A nanobody against a SnoaL-like domain-containing protein

The surface that the nanobody covered on this SnoaL-like domain-containing protein was built from several strands, a helix and the loops around them, and it mixed hydrophobic side chains with charged and polar ones. All structures and binding changes here came from computation, and none was observed in an experiment.

Target: MTTQTQTMTTKEVADKLVGLCREGKFKEATESLYSDEIVSMEAGAPPGGSREAKGLKAVKEKGEWWEANHEVHSATVEGPLVAGSHFACTFKLDVTFKPQNRRFVMEEVAVYKVVDGKVVYEEFFYNM

Starting nanobody: EVQLVESGGGLVQPGGSLRLSCAASGYTFSVFPDGWYRQAPGKGREFVAAIISIDGTKYADSVKGRFTISRDNSKNTVYLQMNSLRAEDTAVYYCAARHPRLKGYVYWGQGTQVTVSS

This is the structural model for those sequences.
Amino acid sequence: MTTQTQTMTTKEVADKLVGLCREGKFKEATESLYSDEIVSMEAGAPPGGSREAKGLKAVKEKGEWWEANHEVHSATVEGPLVAGSHFACTFKLDVTFKPQNRRFVMEEVAVYKVVDGKVVYEEFFYNM
Amino acid sequence: EVQLVESGGGLVQPGGSLRLSCAASGYTFSVFPDGWYRQAPGKGREFVAAIISIDGTKYADSVKGRFTISRDNSKNTVYLQMNSLRAEDTAVYYCAARHPRLKGYVYWGQGTQVTVSS
């Protein structure tokens, strides 16, 4: 038995992440569950950039951009589906994208890797 | 695949007007045009105008007071009304749609030529 009583299991991390996201608490999920060494992978790359963002600062900045540009009306999160050190869920977010003043449902699959009770990797899959 | 299709370009004399349109086709509800850029021969692509919020707009200093961006959400279309055209406005004009999920990712149209010449 190698798990310390203070370290969350993969399932515990997954349950907490999904619970916070269902409440729209995406910033709290990032702040409480992510490793400082987090690697975040997007479905595509912006011009001159990369699909990959390294480090908690970069991930928080992406989240801040998203929050500034969207009004969230509701969040549905399916899962978690847990296997070993990984889990997956889907997000179905009813949002308004402010620059276009258009309400739509944003859908994605997210896959996470957990090491030592923290999320160290996330990858998002959505229609480009 | 989302496609942005510009129209309304052409040849016009200095002082004249053109109205550009850009419509999204093959789109999902998540990607719609919200801006205009242009590229003159031998130069980089430059910002012209964008819708930045529900009621907010932004313009390059070089076009303020002469160009107006507007949109018709029912037609998934953005417009650029260009008045008092000058030779230096000659360029290929591209419409743009910011991806709502991926910061910095922009769909581009194929461009429409605007030539201001006597």
């Amino acid at each position: 038995m190698t798990t310390q009583t203070q370290t969350m299991t993969t399932k515990e991390v997954a349950d907490k992440l999904v619970g916070l996201c269902r409440e729209g608490k995406f910033k709290e999920a990032t702040e409480s569950l992510y490793s400082d060494e987090i690697v975040s992978m997007e479905a595509g790359a912006p011009p001159g950039g990369s699909r990959e963002a390294k480090g908690l600062k970069a991930v928080k900045e992406k989240g801040e951009w998203w929050e500034a540009n969207h009004e969230v009306h509701s969040a549905t999160v399916e899962g978690p589906l847990v296997a070993g050190s990984h889990f997956a869920c889907t997000f179905k977010l009813d949002v308004t994208f402010k620059p276009q003043n258009r309400r739509f449902v944003m859908e994605e699959v997210a896959v996470y890797k957990v090491v030592d009770g923290k999320v160290v990797y996330e990858e998002f899959f959505y229609n480009m | 695949e989302v496609q942005l299709v510009e129209s309304g370009g052409g040849l016009v004399q200095p002082g004249g007007s053109l109205r550009l349109s850009c419509a999204a086709s093959g789109y999902t509800f998540s990607v719609f045009p919200d801006g205009w850029y242009r590229q003159a021969p031998g130069k980089g692509r430059e910002f012209v105008a964008a819708i930045i919020s529900i009621d907010g707009t932004k313009y390059a200093d070089s076009v303020k007071g002469r160009f107006t961006i507007s949109r018709d959400n029912s037609k998934n279309t953005v417009y650029l009304q260009m008045n008092s055209l000058r030779a230096e406005d000659t360029a290929v004009y591209y419409c743009a749609a910011r991806h709502p999920r991926l910061k910095g990712y922009v769909y581009w149209g194929q461009g429409t030529q605007v030539t201001v010449s006597s």

Numbering ran sequentially along each chain, without an antibody scheme. Every mutation was in the nanobody, and each variant was built on and compared with the reference, the best design up to that point.

1. Phe32Asp replaced a CDR1 ring that lay against target Gln100 and Arg102, with a backbone hydrogen bond to that glutamine. It was predicted to weaken binding. No reliable pose emerged, but a short, charged side chain was probably a poor substitute for a broad nonpolar one.

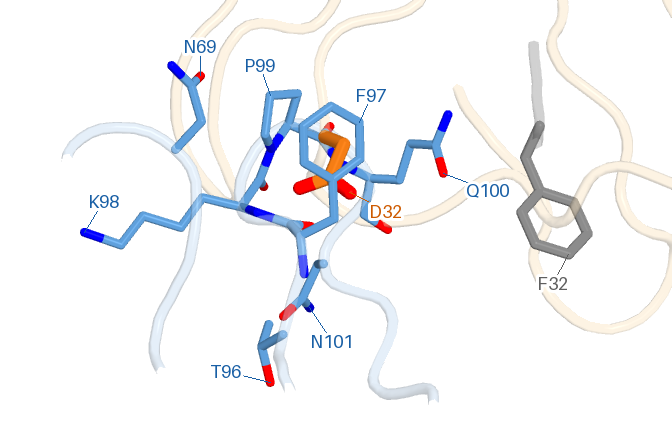
Phe32Asp overlaid on the reference pose near target Phe97 and Gln100, with the old side chain gray, the new one orange and target residues blue. Only one of the repeated predictions is pictured each time, with dashes for its possible hydrogen bonds; only those that persist from model to model count as bonds in the text.

2. Asp34Gln + His99Leu + Pro100Met changed a residue grazing target Gln100 and two CDR3 residues. His99 had touched target Tyr126 and Met128, while Pro100 met target Phe97 and Phe104 and hydrogen-bonded through its backbone to target His70. Predicted binding weakened greatly, and the pose was uncertain. Losing proline's rigidity may have contributed.

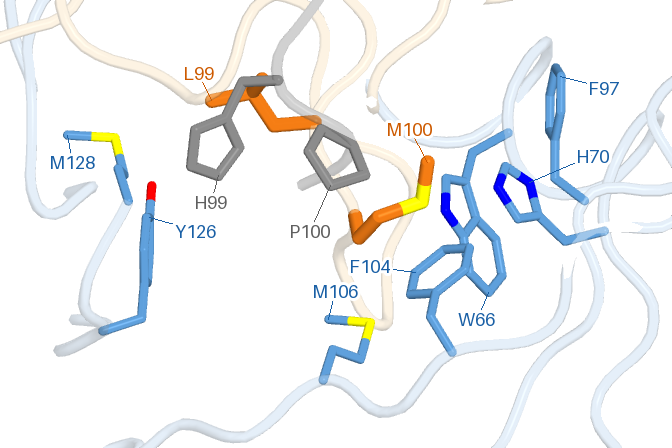
Pro100Met and His99Leu near target His70, Phe97 and Tyr126.

3. Leu102Ile altered a CDR3 residue resting on target Glu42, Gly44, Ala45 and Met128. Binding was predicted to stay about the same, so leucine remained. Isoleucine touched target Gly44, Tyr126 and Met128, suggesting some freedom in hydrophobic shape.

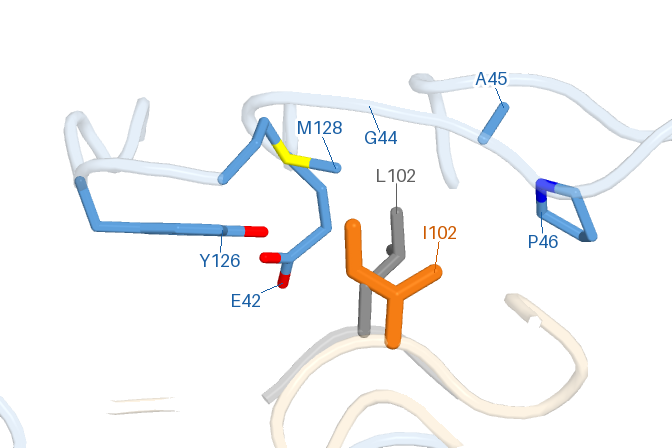
Leu102Ile near target Gly44, Tyr126 and Met128.

4. Ser30Gly + Arg101Tyr + Gly104Leu came next. Ser30 had touched target Phe104, and Gly104 brushed target Pro46 and Pro47. Arg101 formed salt bridges to target Glu42 and Glu108 and lay against target Met106, Phe124 and Tyr126. The variant was predicted to weaken binding sharply and had no dependable pose. Removing the positive charge was one plausible cause.

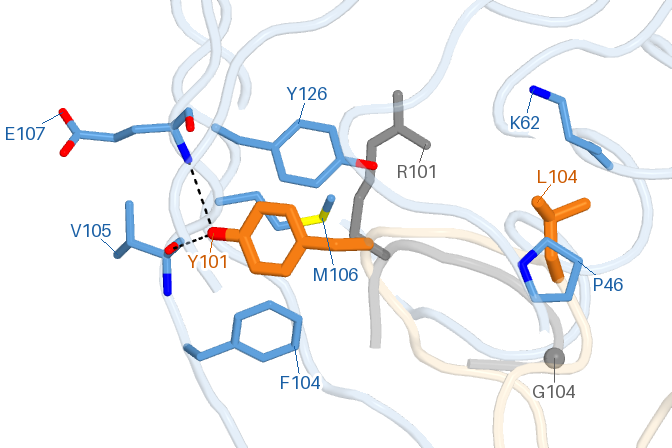
Arg101Tyr and Gly104Leu near target Pro46, Met106 and Tyr126.

5. Phe32Ile + Arg101Lys + Tyr105Ile changed the CDR1 ring, the bridging arginine and a tyrosine lying on target Ala45 and Met128. Little change in binding was predicted, and the reference stood. Lysine preserved the salt bridges, Ile32 still met target Arg102, and Ile105 touched target Ala45 and Pro46. Conserving charge and hydrophobic character apparently sufficed.

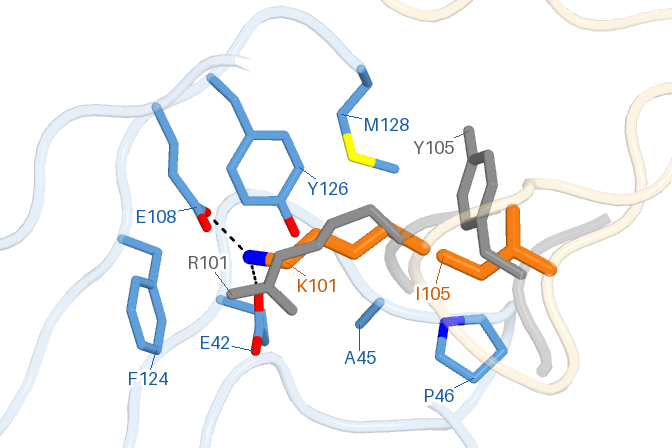
Arg101Lys and Tyr105Ile near target Glu42, Ala45 and Glu108.

6. Val31Met lengthened a CDR1 residue with no lasting target contact. Predicted binding was essentially unchanged, and valine stayed. Methionine only skimmed target Arg102, probably too lightly to matter.

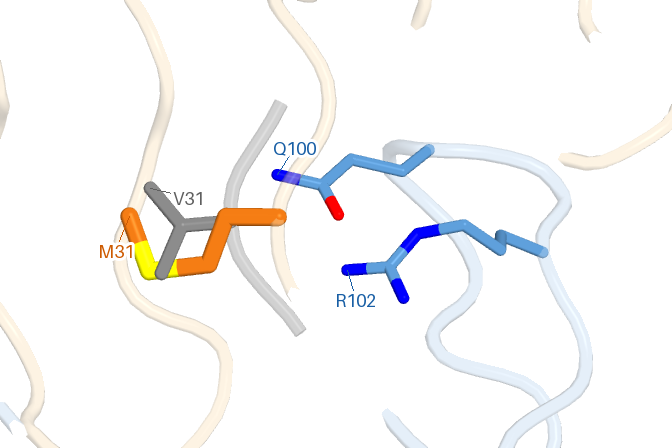
Val31Met near target Gln100 and Arg102.

7. Tyr105Phe removed the hydroxyl from the ring on target Ala45 and Met128. The prediction showed no real change in binding, so tyrosine was retained. Phenylalanine made the same contacts, implying that the hydroxyl added little in this reference.

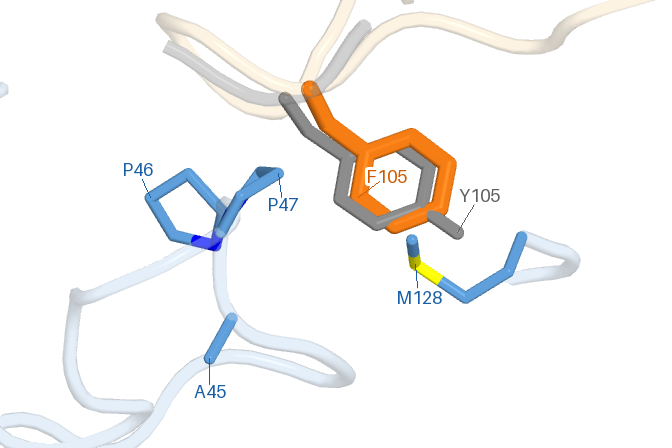
Tyr105Phe beside target Ala45 and Met128.

8. Arg101Tyr, alone this time, replaced the partner of target Glu42 and Glu108. This was predicted to weaken binding. Tyrosine rested on target Phe104, Met106 and Tyr126, but the salt bridges vanished and binder His99 left target Tyr126. Aromatic packing apparently could not make up for the charge.

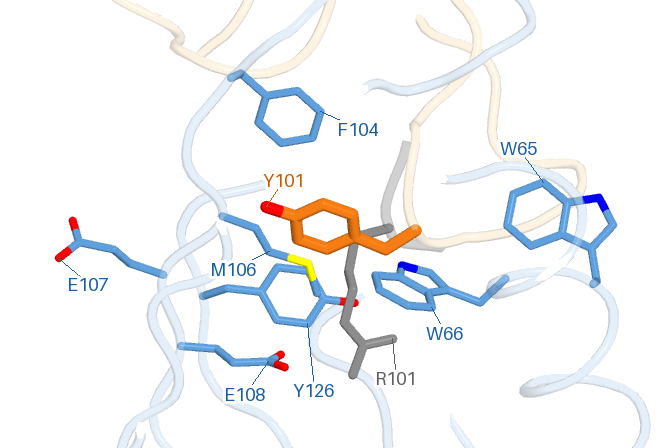
Arg101Tyr near target Met106, Glu108 and Tyr126.

9. Phe32Asp + Asp34Ser + Gly104Trp changed the ring on target Gln100 and Arg102, plus residues grazing target Gln100 and the Pro46 loop. Binding was predicted to weaken severely, with no trustworthy pose. Asp32 had already been unfavorable alone, and the other mutations seemed to add to the loss.

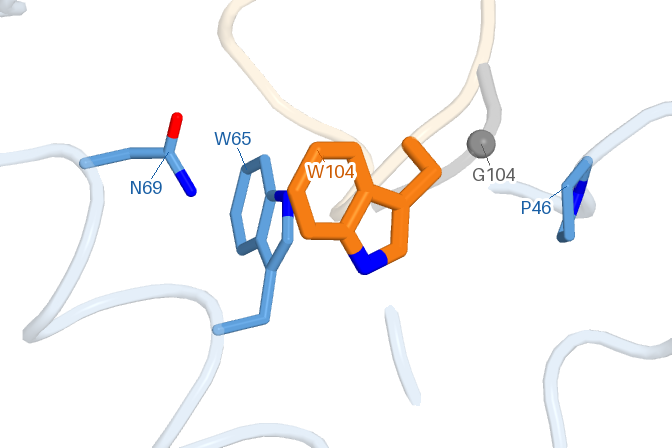
Gly104Trp overlaid on the reference pose near target Pro46 and Trp65.

10. Pro100Thr + Leu102Trp + Tyr107Thr changed the proline at target His70, the leucine on the target's Gly44 loop, and a tyrosine that lay on target Met128 and hydrogen-bonded to its backbone. Together they were predicted to weaken binding. Tryptophan covered the loop, but Thr100 kept only target Phe97 and Thr107 moved to target Pro47. CDR3's lost hold on target His70 and Met128 may explain the result.

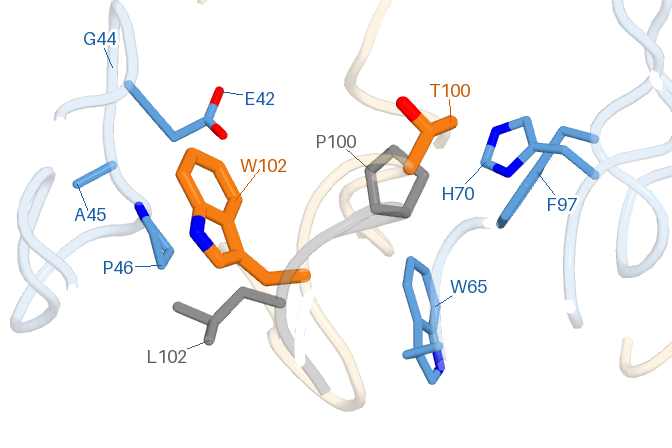
Leu102Trp and Pro100Thr near target Gly44, His70 and Phe97, with the old binder overlaid on the new pose.

11. Phe29Gln replaced a CDR1 ring that only brushed target Arg102 and Phe104. It was predicted to strengthen binding, and this variant became the reference. Glutamine made no steady contact. Elsewhere, binder Asn73, Arg98 and Val106 reached target Arg102, Phe97 and Pro46 respectively, while some contact with target Met128 was lost. The benefit was probably indirect, through how the loops settled.

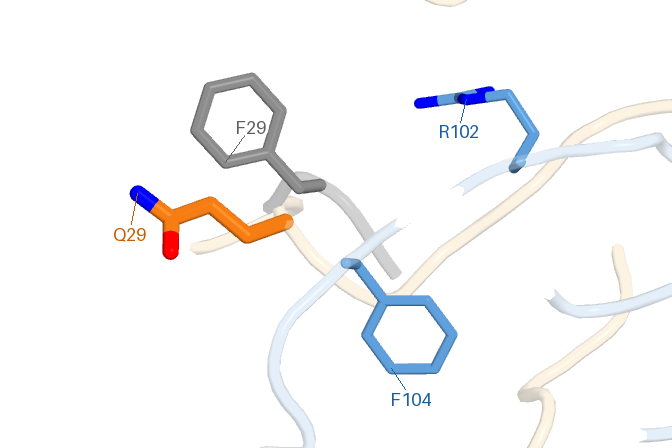
Phe29Gln near target Arg102 and Phe104.

12. Pro33Asp + Arg101His + Lys103Arg altered a proline grazing target Gln100, the bridging arginine and a lysine on target Trp65. Much weaker binding was predicted, and the pose was unresolved. Histidine, short and mostly neutral, was unlikely to sustain the salt bridges, though its share of the loss was unknown.

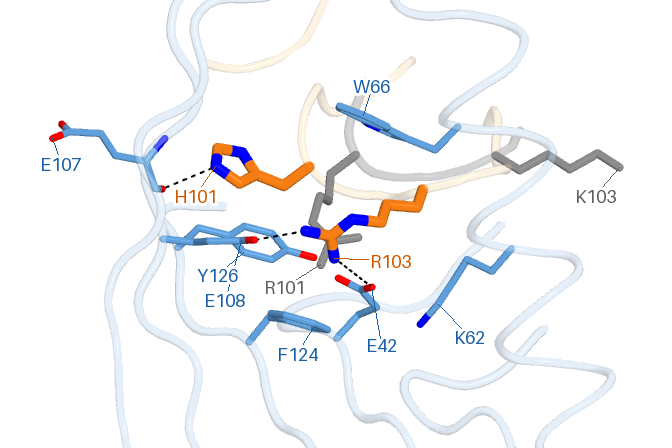
Arg101His and Lys103Arg near target Glu42, Trp66 and Glu108.

13. Ser53Thr + Leu102Asp + Tyr107Arg changed a CDR2 serine brushing target Pro99, the leucine on target Glu42, Gly44 and Met128, and the tyrosine on that methionine. The combination was predicted to weaken binding markedly. No credible pose resulted, but both new charges replaced packing side chains, and aspartate may have repelled target Glu42.

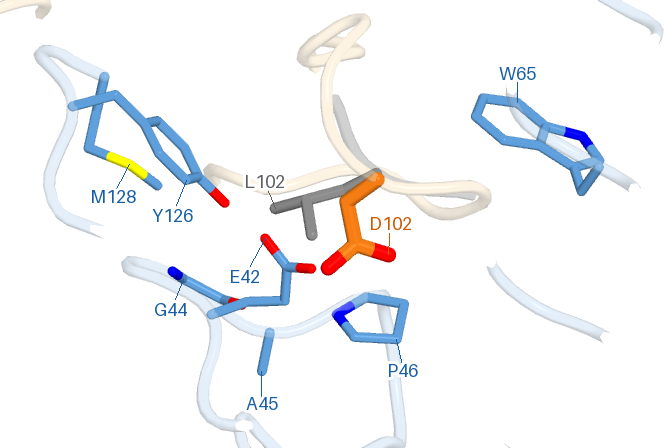
Leu102Asp near target Glu42, Gly44 and Met128.

14. Ser30Ala + Phe32Leu + Tyr105Thr changed a serine grazing target Phe104, a ring now spread across target Phe97, Gln100, Arg102 and Phe104, and a tyrosine skimming target Pro46 and Pro47. Predicted binding weakened substantially. Ala30 gained a backbone hydrogen bond to target Arg102 and Thr105 touched target Pro47, but Leu32 reached neither target phenylalanine. That lost packing may have mattered, although isoleucine had been tolerated there in an earlier combination.

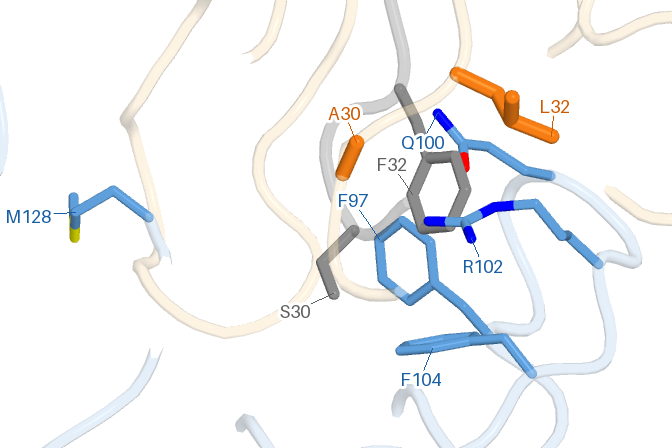
Phe32Leu and Ser30Ala near target Phe97, Arg102 and Phe104.

15. Ile54Pro + Arg101Ile + Tyr107Phe altered a CDR2 contact with target Asn101, the bridging arginine and the ring on target Met128. These were predicted to weaken binding, despite new hydrogen bonds elsewhere. Phe107 kept its contact, Pro54 nearly lost its own, and Ile101 touched target Met106 and Tyr126 without salt bridges. The missing charge was again a likely contributor.

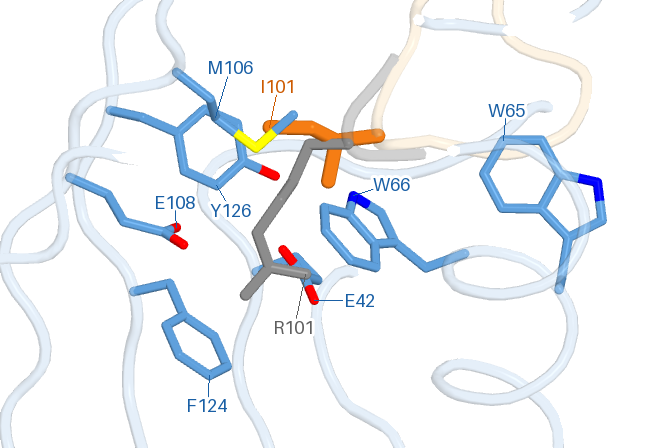
Arg101Ile near target Glu42, Met106 and Glu108.

16. Pro33Met + Asp34Glu + Gly104Arg changed a proline grazing target Gln100, an aspartate hydrogen-bonded to it, and a glycine now without steady contact. The variant was predicted to strengthen binding and became the reference. Met33 bonded to target Gln100 through its backbone, which a proline's nitrogen cannot do, while Glu34 only brushed it. Arg104 lay on target Pro46, and binder Tyr105 gained a hydrogen bond to the backbone of target Gly44. Better seating of both loops was plausible, but no single mutation could be credited.

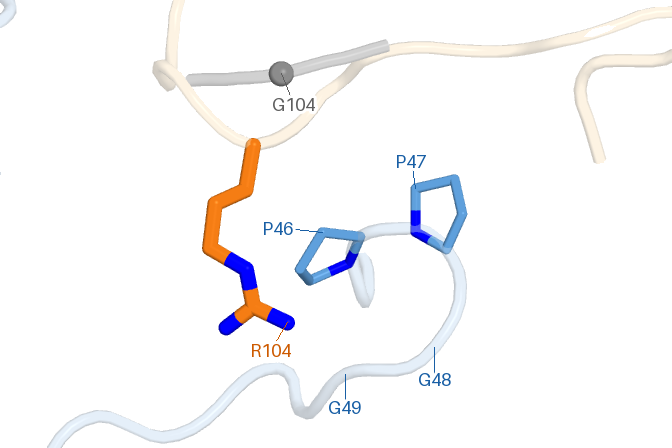
Gly104Arg beside target Pro46 and Pro47.

17. Tyr107Lys replaced a ring that now rested on target Pro47. A large weakening of binding was predicted. Lysine found no stable partner, and binder Arg98, Leu102 and Tyr105 lost contacts with target Trp65, Lys62 and Gly44 respectively. The ring may have helped position CDR3 as a whole.

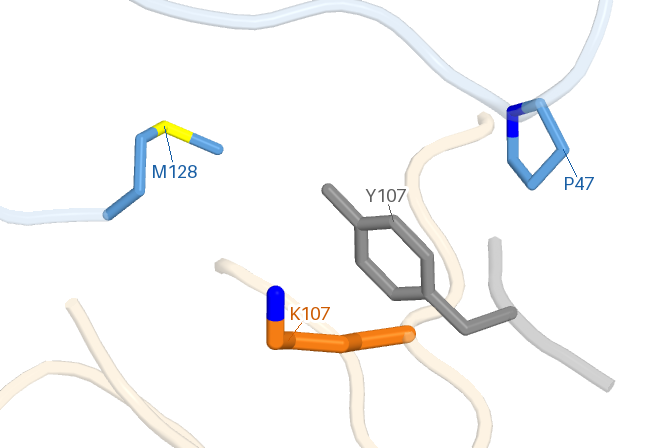
Tyr107Lys near target Pro47 and Met128.

18. Tyr105Ser shortened a residue that now touched target Gly44, Pro46, Tyr126 and Met128, hydrogen-bonding to the glycine's backbone and to Tyr126. It was predicted to weaken binding. Serine merely grazed target Pro46 and Pro47, and was presumably too small to span the site.

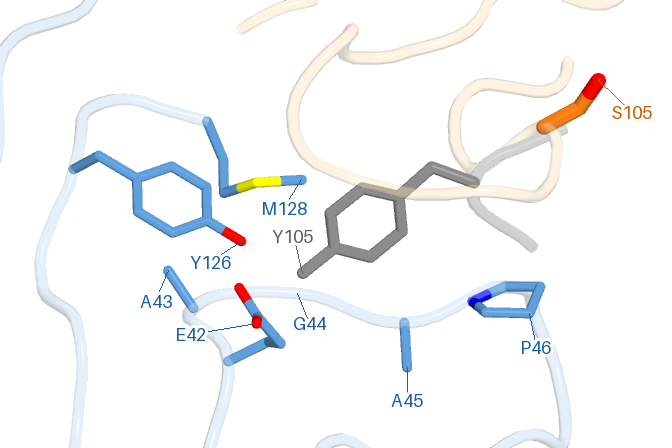
Tyr105Ser near target Gly44, Pro46 and Tyr126.

The best design overall was variant 16, carrying Phe29Gln + Pro33Met + Asp34Glu + Gly104Arg. It was predicted to bind far more strongly than the start, with a confidently modelled interface.

Final nanobody: EVQLVESGGGLVQPGGSLRLSCAASGYTQSVFMEGWYRQAPGKGREFVAAIISIDGTKYADSVKGRFTISRDNSKNTVYLQMNSLRAEDTAVYYCAARHPRLKRYVYWGQGTQVTVSS

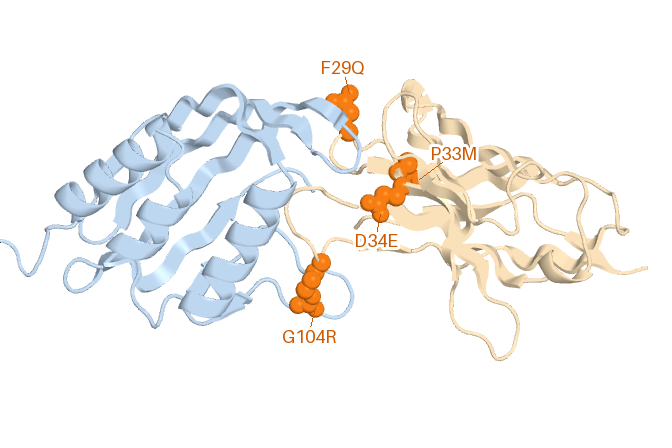
The final complex, with the target pale blue, the nanobody pale orange and the side chains that differ from the start as orange spheres.

For this target, the predictions favored a long, positive side chain at binder position 101, facing target Glu42 and Glu108. Arginine served, as did lysine in one combination, whereas every variant with tyrosine, histidine or isoleucine there fared worse. Around it they favored packing residues: Phe32 on target Phe97, Arg102 and Phe104, a hydrophobic residue such as leucine at 102, and tyrosines at 105 and 107 against the target's Gly44 to Pro47 loop. Binder His99 on target Tyr126 and Met128 and binder Pro100 at target His70 also carried the interface, though neither was mutated alone.

At the edges, the predictions favored glutamine over phenylalanine at binder position 29, and Met33, Glu34 and Arg104 as a set. They argued against removing the charge at 101, and against aspartate at 32, lysine at 107 and serine at 105.